# Nanobody variants against an S1 motif domain

The target is the S1 motif domain of polyribonucleotide nucleotidyltransferase from Nitratidesulfovibrio vulgaris.

Target sequence: GKNYTGKVRKVLEIGAIVEILPNLEALVHISQLDTNRVEQASDVARLGEDMVVKVIEINGDRIRASRKAVLLEEQ

Starting nanobody (numbered sequentially along the chain): EVQLVESGGGLVQPGGSLTLSCAASGFTSGIDLMAWYRQAPGKKRELVAYIGDQGETFYMKSVKGRFTISRDNAKNSVYLQMNSLRAEDTAVYYCAALVFLDREQYWGQGTLVTVSS

Structure prediction before any mutation:
């Protein structure tokens, strides 16, 4: 539930991988990249950019985060 | 070693239906998202629908209400039920899988759907 300023490490077509702490990465699903509809992750995520995300799920080695949740808080 | 195999494409009349299937094999990590893309001749590939491992779905505007994506975790498969088909749905349809732990999105070879009288 906490916000992290992460760095985009990989941009796939339906998701982005964001490093939220040193050597700790989270997946941001394309549905969680923006409050508006996103057709491809590269429209809103750029390799090497900072991205503020909220961790929404931890399941073993899999961490999921949401940029959409952060954007909704800022409105 | 990892493999996505599409099936179910073919020739169908306007207004008809087809079910596409995609079987995933060789994956040692869980698949976070599965998707269908399509590419018509002379056009760029476009996302048609996706489904996540929690059942979350997305559909492009032109297919919403006509297409349904579903996932069978026991068979490690994703399906696209295509109803009320139109000529503009003619394309090669590709299955894709995003695997977070592999840091990769994998692609199938495609299956052709032709909608014509």

All structures and binding outcomes described here come from computation, not from experiment.

1. Q105D underperforms the starting design in silico. In the binder's CDR3, Gln105 lies against the target loop of Leu12, Glu13 and Ile14 and hydrogen bonds to the backbone of Glu13 and Ile14. The aspartate cannot be placed reliably, so its contacts are unknown. It is shorter, cannot donate a side-chain hydrogen bond and would bring negative charge near target Glu13, any of which could account for the result. Gln105 stays.

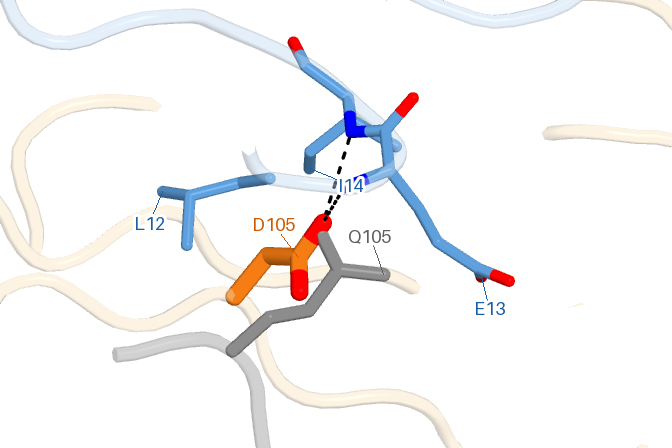
Q105D beside target Leu12, Glu13 and Ile14, with the old side chain in gray, the new one in orange and target residues in blue. The close-ups each come from a single predicted structure, whose polar contacts are dashed; the description keeps to bonds found in a majority of the models.

2. Q54D is predicted to bind more tightly than the starting design. Gln54, in the binder's CDR2, only grazes target Glu57 and Arg64, whereas Asp54 forms a salt bridge with Arg64. Elsewhere, binder Glu56 gains a hydrogen bond to target Ser31, and binder Asp32 gives up its own bridge to Arg64. The gains apparently outweigh both that loss and the like charge of nearby Glu57. This mutant becomes the best design so far.

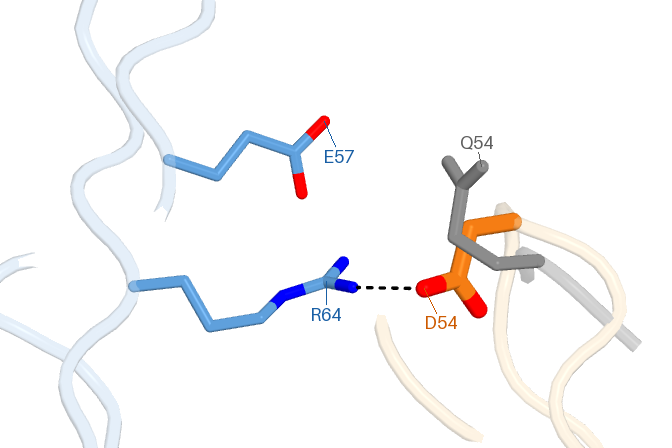
Q54D with target Glu57 and Arg64.

3. L98V comes out behind the Q54D design in the prediction. The binder's Leu98, in CDR3, rests on a largely hydrophobic patch made of target Leu12, Ile14, Gly15 and Leu27. Valine keeps the contacts with the aliphatic side chains but no longer reaches Gly15. The shorter residue probably fills the patch less completely, and Leu98 is retained.

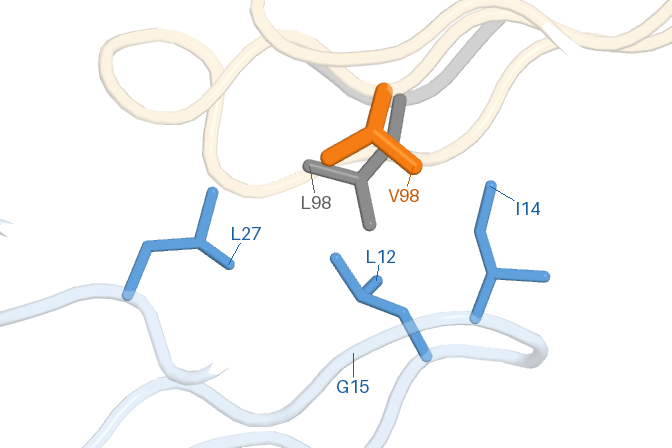
L98V with target Leu12, Ile14, Gly15 and Leu27.

4. E104D is strongly disfavored by the calculation. Glu104 in the binder's CDR3 forms a salt bridge with target Lys10, while Asp104 makes only marginal contact with target Lys10 and Leu12. Since the charge is unchanged, the likely problem is reach: removing a methylene leaves the carboxylate too far from the lysine. The substitution is dropped.

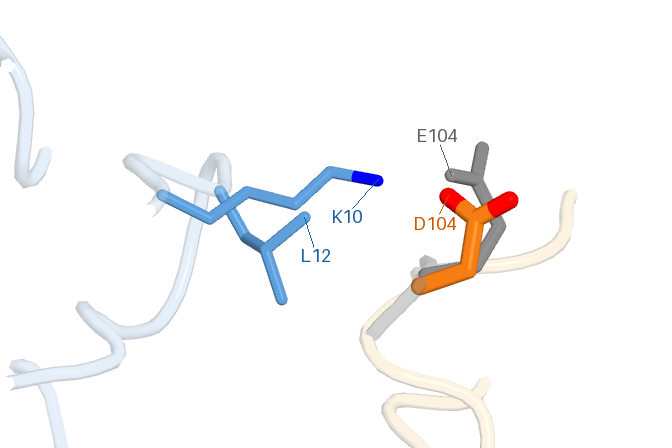
E104D alongside target Lys10 and Leu12.

5. G30P outperforms the best design so far in silico. Gly30 in the binder's CDR1 has no side chain and scarcely meets target Arg62, but the proline ring packs against it. That added contact is a plausible source of the gain. Proline also restricts the backbone, although the contacts cannot show whether this matters. G30P is carried forward with Q54D.

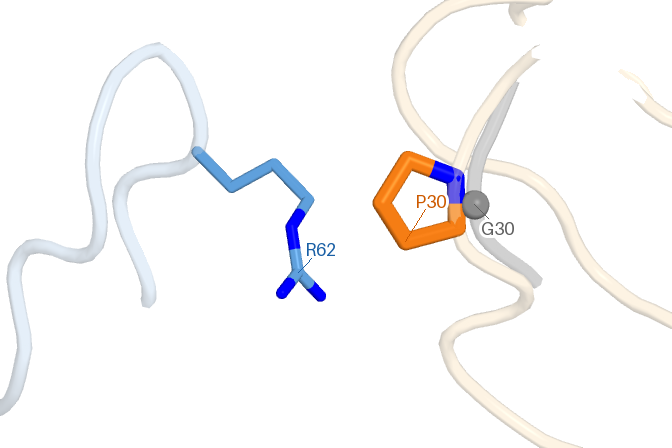
G30P next to target Arg62.

6. D53Q is predicted to be deleterious. In the binder's CDR2, the salt bridge from Asp53 to target Arg62 becomes a hydrogen bond from a neutral amide. Binder Glu56 picks up a hydrogen bond to target His29 and a salt bridge with target Arg64, but these do not make up the difference. A negative charge seems to suit this position beside the target's arginines, and Asp53 stays.

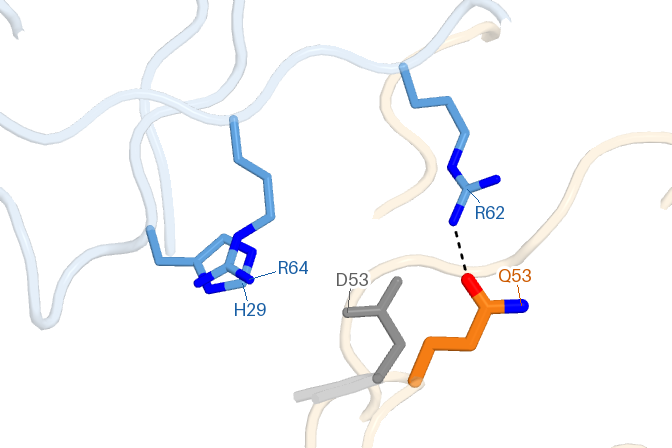
D53Q with target His29, Arg62 and Arg64.

7. E56R is predicted to bind much more weakly than the best design so far. Glu56 in the binder's CDR2 hydrogen bonds to target Ser31; arginine loses that contact and merely brushes target Gln32. The salt bridges to target Arg64 also rearrange, with binder Asp32 and Asp53 taking over from Asp54. Leaving Ser31 while adding positive charge near a basic part of the target may explain the penalty. Glu56 is kept.

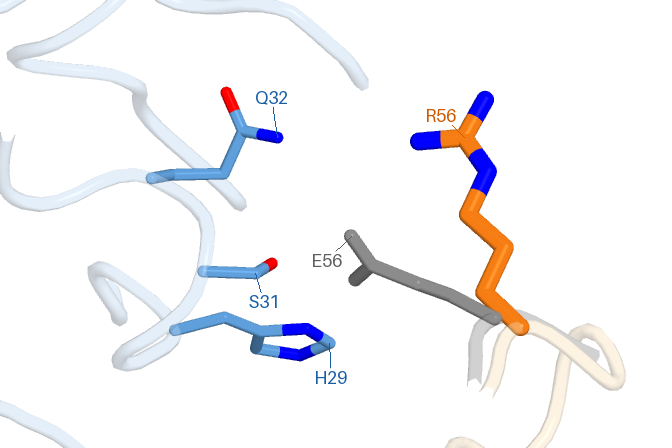
E56R with target His29, Ser31 and Gln32.

8. Y50W falls far behind in the prediction. The binder's Tyr50, in CDR2, sits against target Ile30 and hydrogen bonds to the backbone of target Ser31. Tryptophan spreads across target His29, Ile30 and Ser31 without that bond, and target Arg64 again trades binder Asp54 for Asp32 and Asp53. The bulkier ring may disturb the surrounding fit even as it touches more of the target. Tyr50 remains.

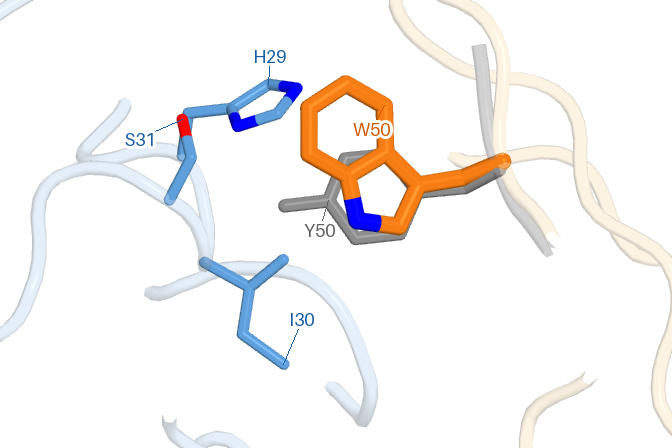
Y50W beside target His29, Ile30 and Ser31.

9. F58D is favored by the calculation. Phe58 in the binder's CDR2 leans on target Arg37, and aspartate replaces that packing with a salt bridge. Nearby, binder Tyr50 exchanges its hydrogen bond to the backbone of target Ser31 for packing against that residue. The arginine appears better served by an opposite charge than by an aromatic ring. The best design so far now carries G30P+Q54D+F58D.

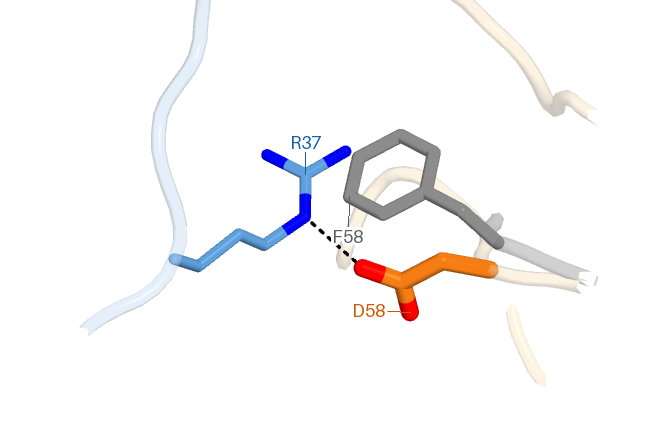
F58D next to target Arg37.

10. E56Y is predicted to be neutral. Where the binder's glutamate hydrogen bonds to target Ser31, tyrosine packs against the same residue. Taken with E56R, this suggests that position 56 does not need a negative charge, and that either kind of contact with Ser31 will serve. With nothing gained, Glu56 stays.

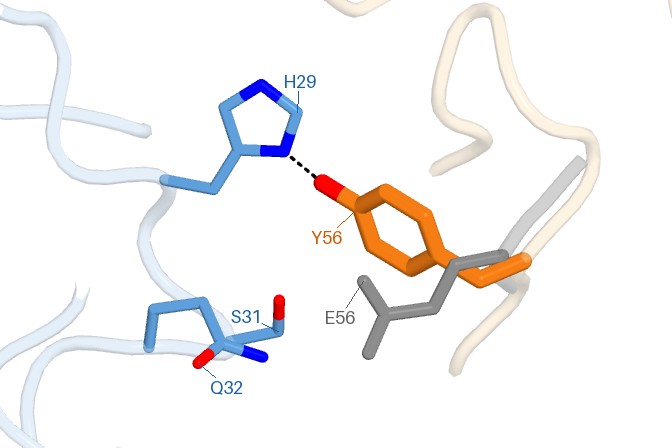
E56Y with target His29, Ser31 and Gln32.

11. F100W underperforms by a wide margin in silico. Phe100, in the binder's CDR3, lies on the target's strands, touching Ile17, Glu25, Ala26, Leu27 and Arg62. Tryptophan keeps all of these and adds a hydrogen bond to the backbone of target Asp61. However, binder Leu47 loses contact with target Ile14, and binder Leu98 with target Gly15. Accommodating the larger ring seems to loosen the packing elsewhere, and the substitution is not kept.

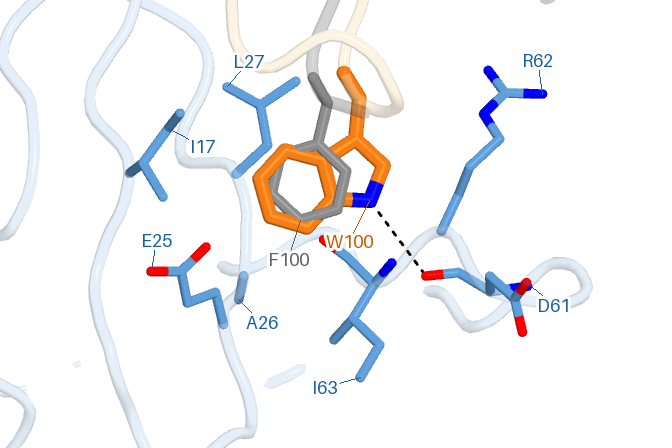
F100W among target Ile17, Glu25, Ala26, Leu27, Asp61, Arg62 and Ile63.

12. For L98S, the prediction is much weaker binding. Of the target patch covered by the binder's leucine (Leu12, Ile14, Gly15 and Leu27), serine touches only Ile14. Binder Leu47, Leu101 and Gln105 also come away from target Ile14, Asp61 and Leu12, respectively, although binder Tyr50 regains its bond to the backbone of target Ser31. Together with the milder penalty for valine, this points to a need for both length and hydrophobicity. Leu98 is retained.

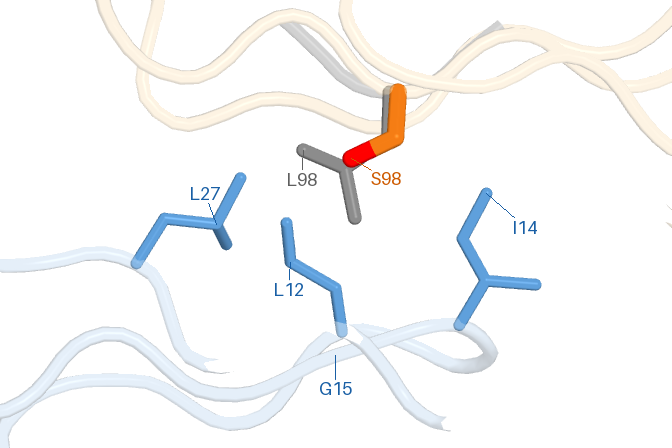
L98S with target Leu12, Ile14, Gly15 and Leu27.

13. R103W comes out about level with the best design so far in the prediction. Arg103 in the binder's CDR3 forms a salt bridge with target Glu25, rests on target Ile17 and hydrogen bonds through its own backbone to target Lys10. Tryptophan instead lies across target Arg9, Lys10, Ile17 and Glu25, and binder Glu104 loses its bridge to Lys10. Broad packing apparently compensates for the missing polar contacts without surpassing them, so Arg103 stays.

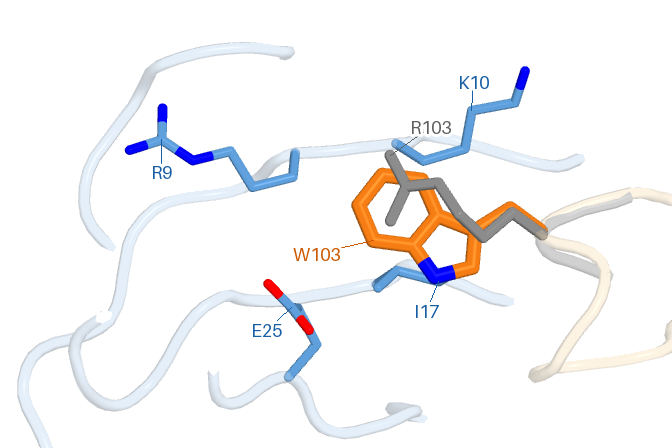
R103W with target Arg9, Lys10, Ile17 and Glu25.

14. R103M is predicted to be strongly deleterious. Methionine preserves the backbone hydrogen bond to target Lys10 and packs against Lys10 and Ile17, but it does not engage target Glu25. Binder Leu98 also slips off target Gly15. A slim nonpolar chain probably offers too little surface to repay the lost salt bridge as tryptophan does. The mutant is set aside.

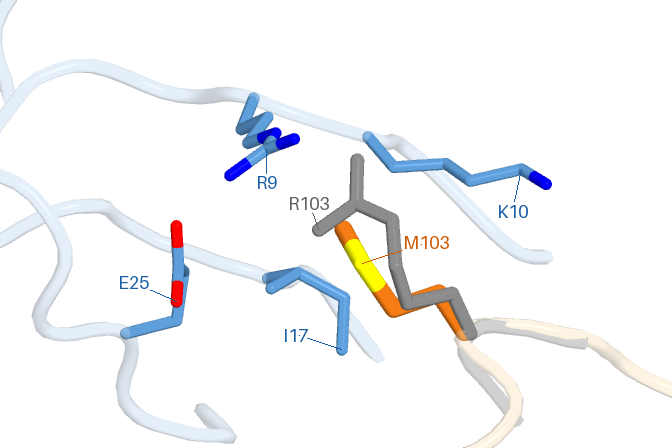
R103M beside target Arg9, Lys10, Ile17 and Glu25.

15. The calculation heavily disfavors R103N. Asparagine retains the backbone bond to target Lys10 and the contact with target Ile17, and it meets target Glu25 with a hydrogen bond in place of the salt bridge. A small neutral partner for Glu25 thus seems insufficient. Across these variants, binder position 103 appears to need either arginine's charge and reach or a large aromatic surface. Arg103 is kept.

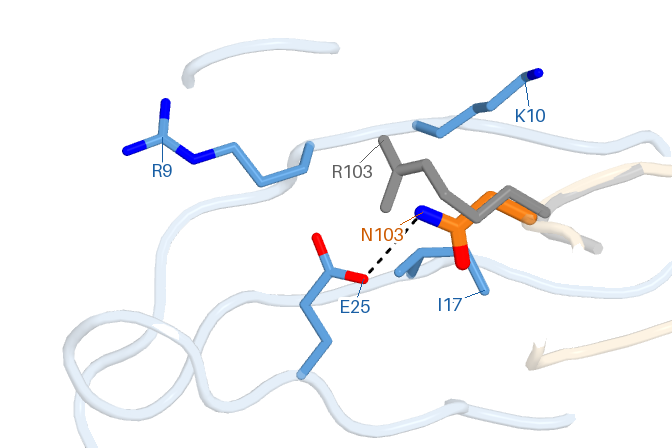
R103N alongside target Arg9, Lys10, Ile17 and Glu25.

16. P30E performs about as well in silico as the best design so far. Like proline, glutamate at this binder position packs against target Arg62, and it forms no salt bridge despite its charge. This suggests that the advantage over glycine comes from having a side chain against the arginine more than from proline's rigidity. Pro30 remains in place.

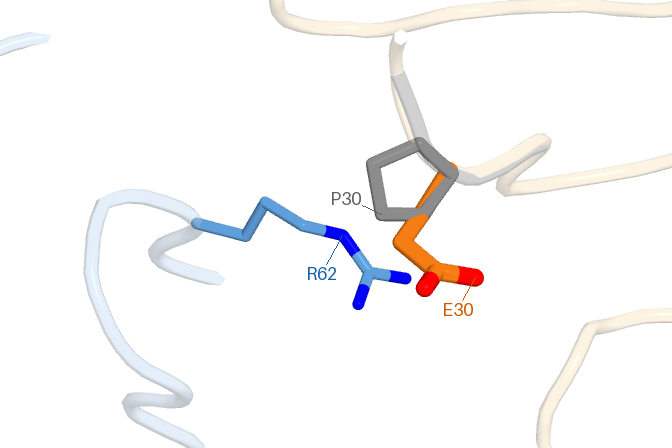
P30E next to target Arg62.

17. A35S comes out far behind in the prediction. Ala35, at the end of the binder's CDR1, hardly touches target Ile14, and the same is true of serine, so the direct contacts do not explain the result. Elsewhere, binder Leu98 loses target Gly15, and binder Gln105 loses both its packing with target Leu12 and its bond to the backbone of target Glu13. Binder Asp32 gains a bridge to target Arg64. The hydroxyl may unsettle the way CDR3 sits on the target, and Ala35 is retained.

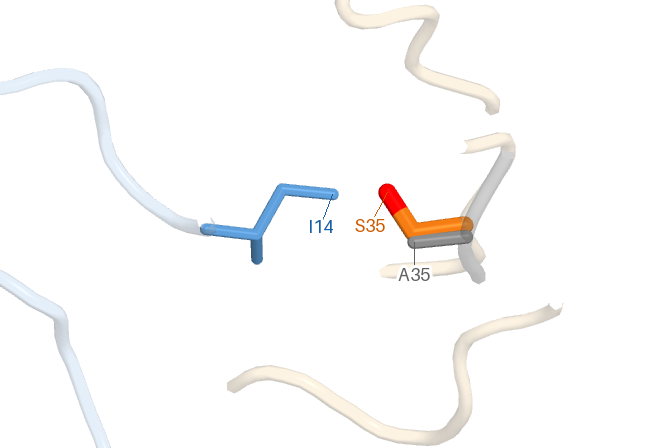
A35S with target Ile14.

18. A35V is predicted to bind more weakly than the best design so far. Valine does reach target Ile14; in addition, binder Tyr37 gains packing with target Glu13, and the backbone of binder Leu47 hydrogen bonds to target Arg37 and Glu39. In exchange, Leu47 leaves Ile14 and binder Leu98 leaves target Gly15. Valine may crowd the side chains already gathered around Ile14. Alanine, being both small and nonpolar, seems the better fit and stays.

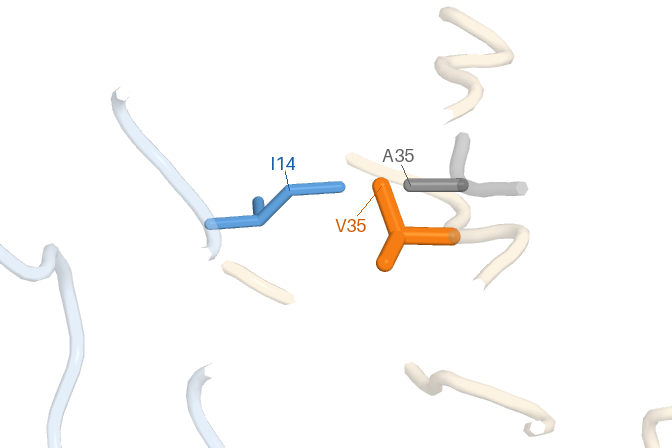
A35V beside target Ile14.

19. F100Y underperforms in silico. Tyrosine at this binder position keeps the contacts with target Ile17, Ala26, Leu27 and Arg62, while packing against target Glu25 gives way to a hydrogen bond with its backbone. Binder Leu98 loses target Gly15, and binder Gln105 loses target Leu12. As with tryptophan, a larger aromatic side chain appears to gain a hydrogen bond at the expense of neighboring packing. Phe100 is kept.

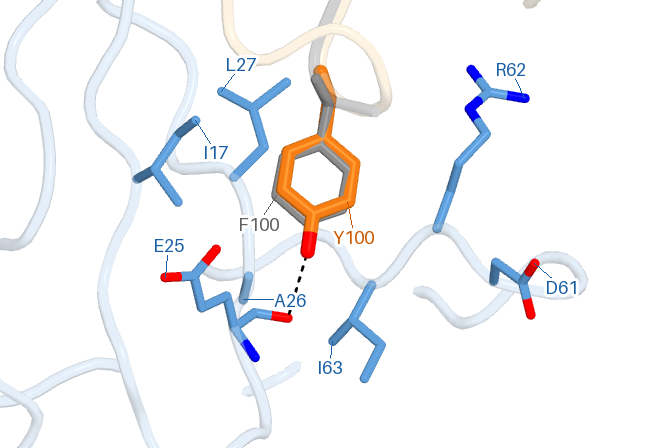
F100Y among target Ile17, Glu25, Ala26, Leu27, Asp61, Arg62 and Ile63.

The best design overall is G30P+Q54D+F58D. It comes out far ahead of the starting design in the prediction, and its interface is modelled with confidence.

Final sequence: EVQLVESGGGLVQPGGSLTLSCAASGFTSPIDLMAWYRQAPGKKRELVAYIGDDGETDYMKSVKGRFTISRDNAKNSVYLQMNSLRAEDTAVYYCAALVFLDREQYWGQGTLVTVSS

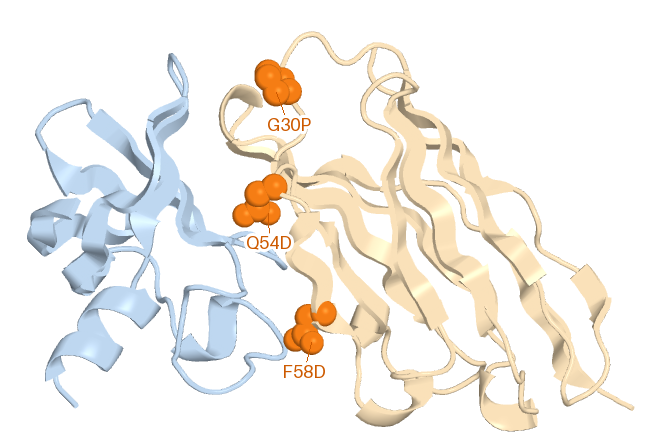
The whole final complex, with the target in pale blue, the binder in pale orange and the side chains of G30P+Q54D+F58D as orange spheres.

Against this target, the predictions favor a binder that meets the arginines with acidic side chains. Binder Asp32, Asp53 and Asp54 engage the target's Arg62 and Arg64 pair, and binder Asp58 pairs with target Arg37. In CDR3, Glu104 has the length to reach target Lys10, and Arg103 complements target Glu25. Some binder positions allow a choice: proline or glutamate at 30, glutamate or tyrosine at 56, and arginine or tryptophan at 103.

The predictions also favor a closely sized hydrophobic center, with binder Leu98 and Phe100 covering the target surface around Leu12, Ile14, Ile17 and Leu27, and a small alanine at binder position 35. Binder Gln105 holds the backbone of the adjoining target loop, where framework residues Tyr37, Arg45, Leu47 and Trp107, none of them varied here, also meet target Glu13 or Ile14. The changes to avoid in the binder, by these calculations, are shorter side chains at 98, 104 and 105, larger aromatics at 50 and 100, serine or valine at 35, a neutral amide at 53, arginine at 56, and methionine or asparagine at 103. An added contact is best judged together with whatever it displaces nearby.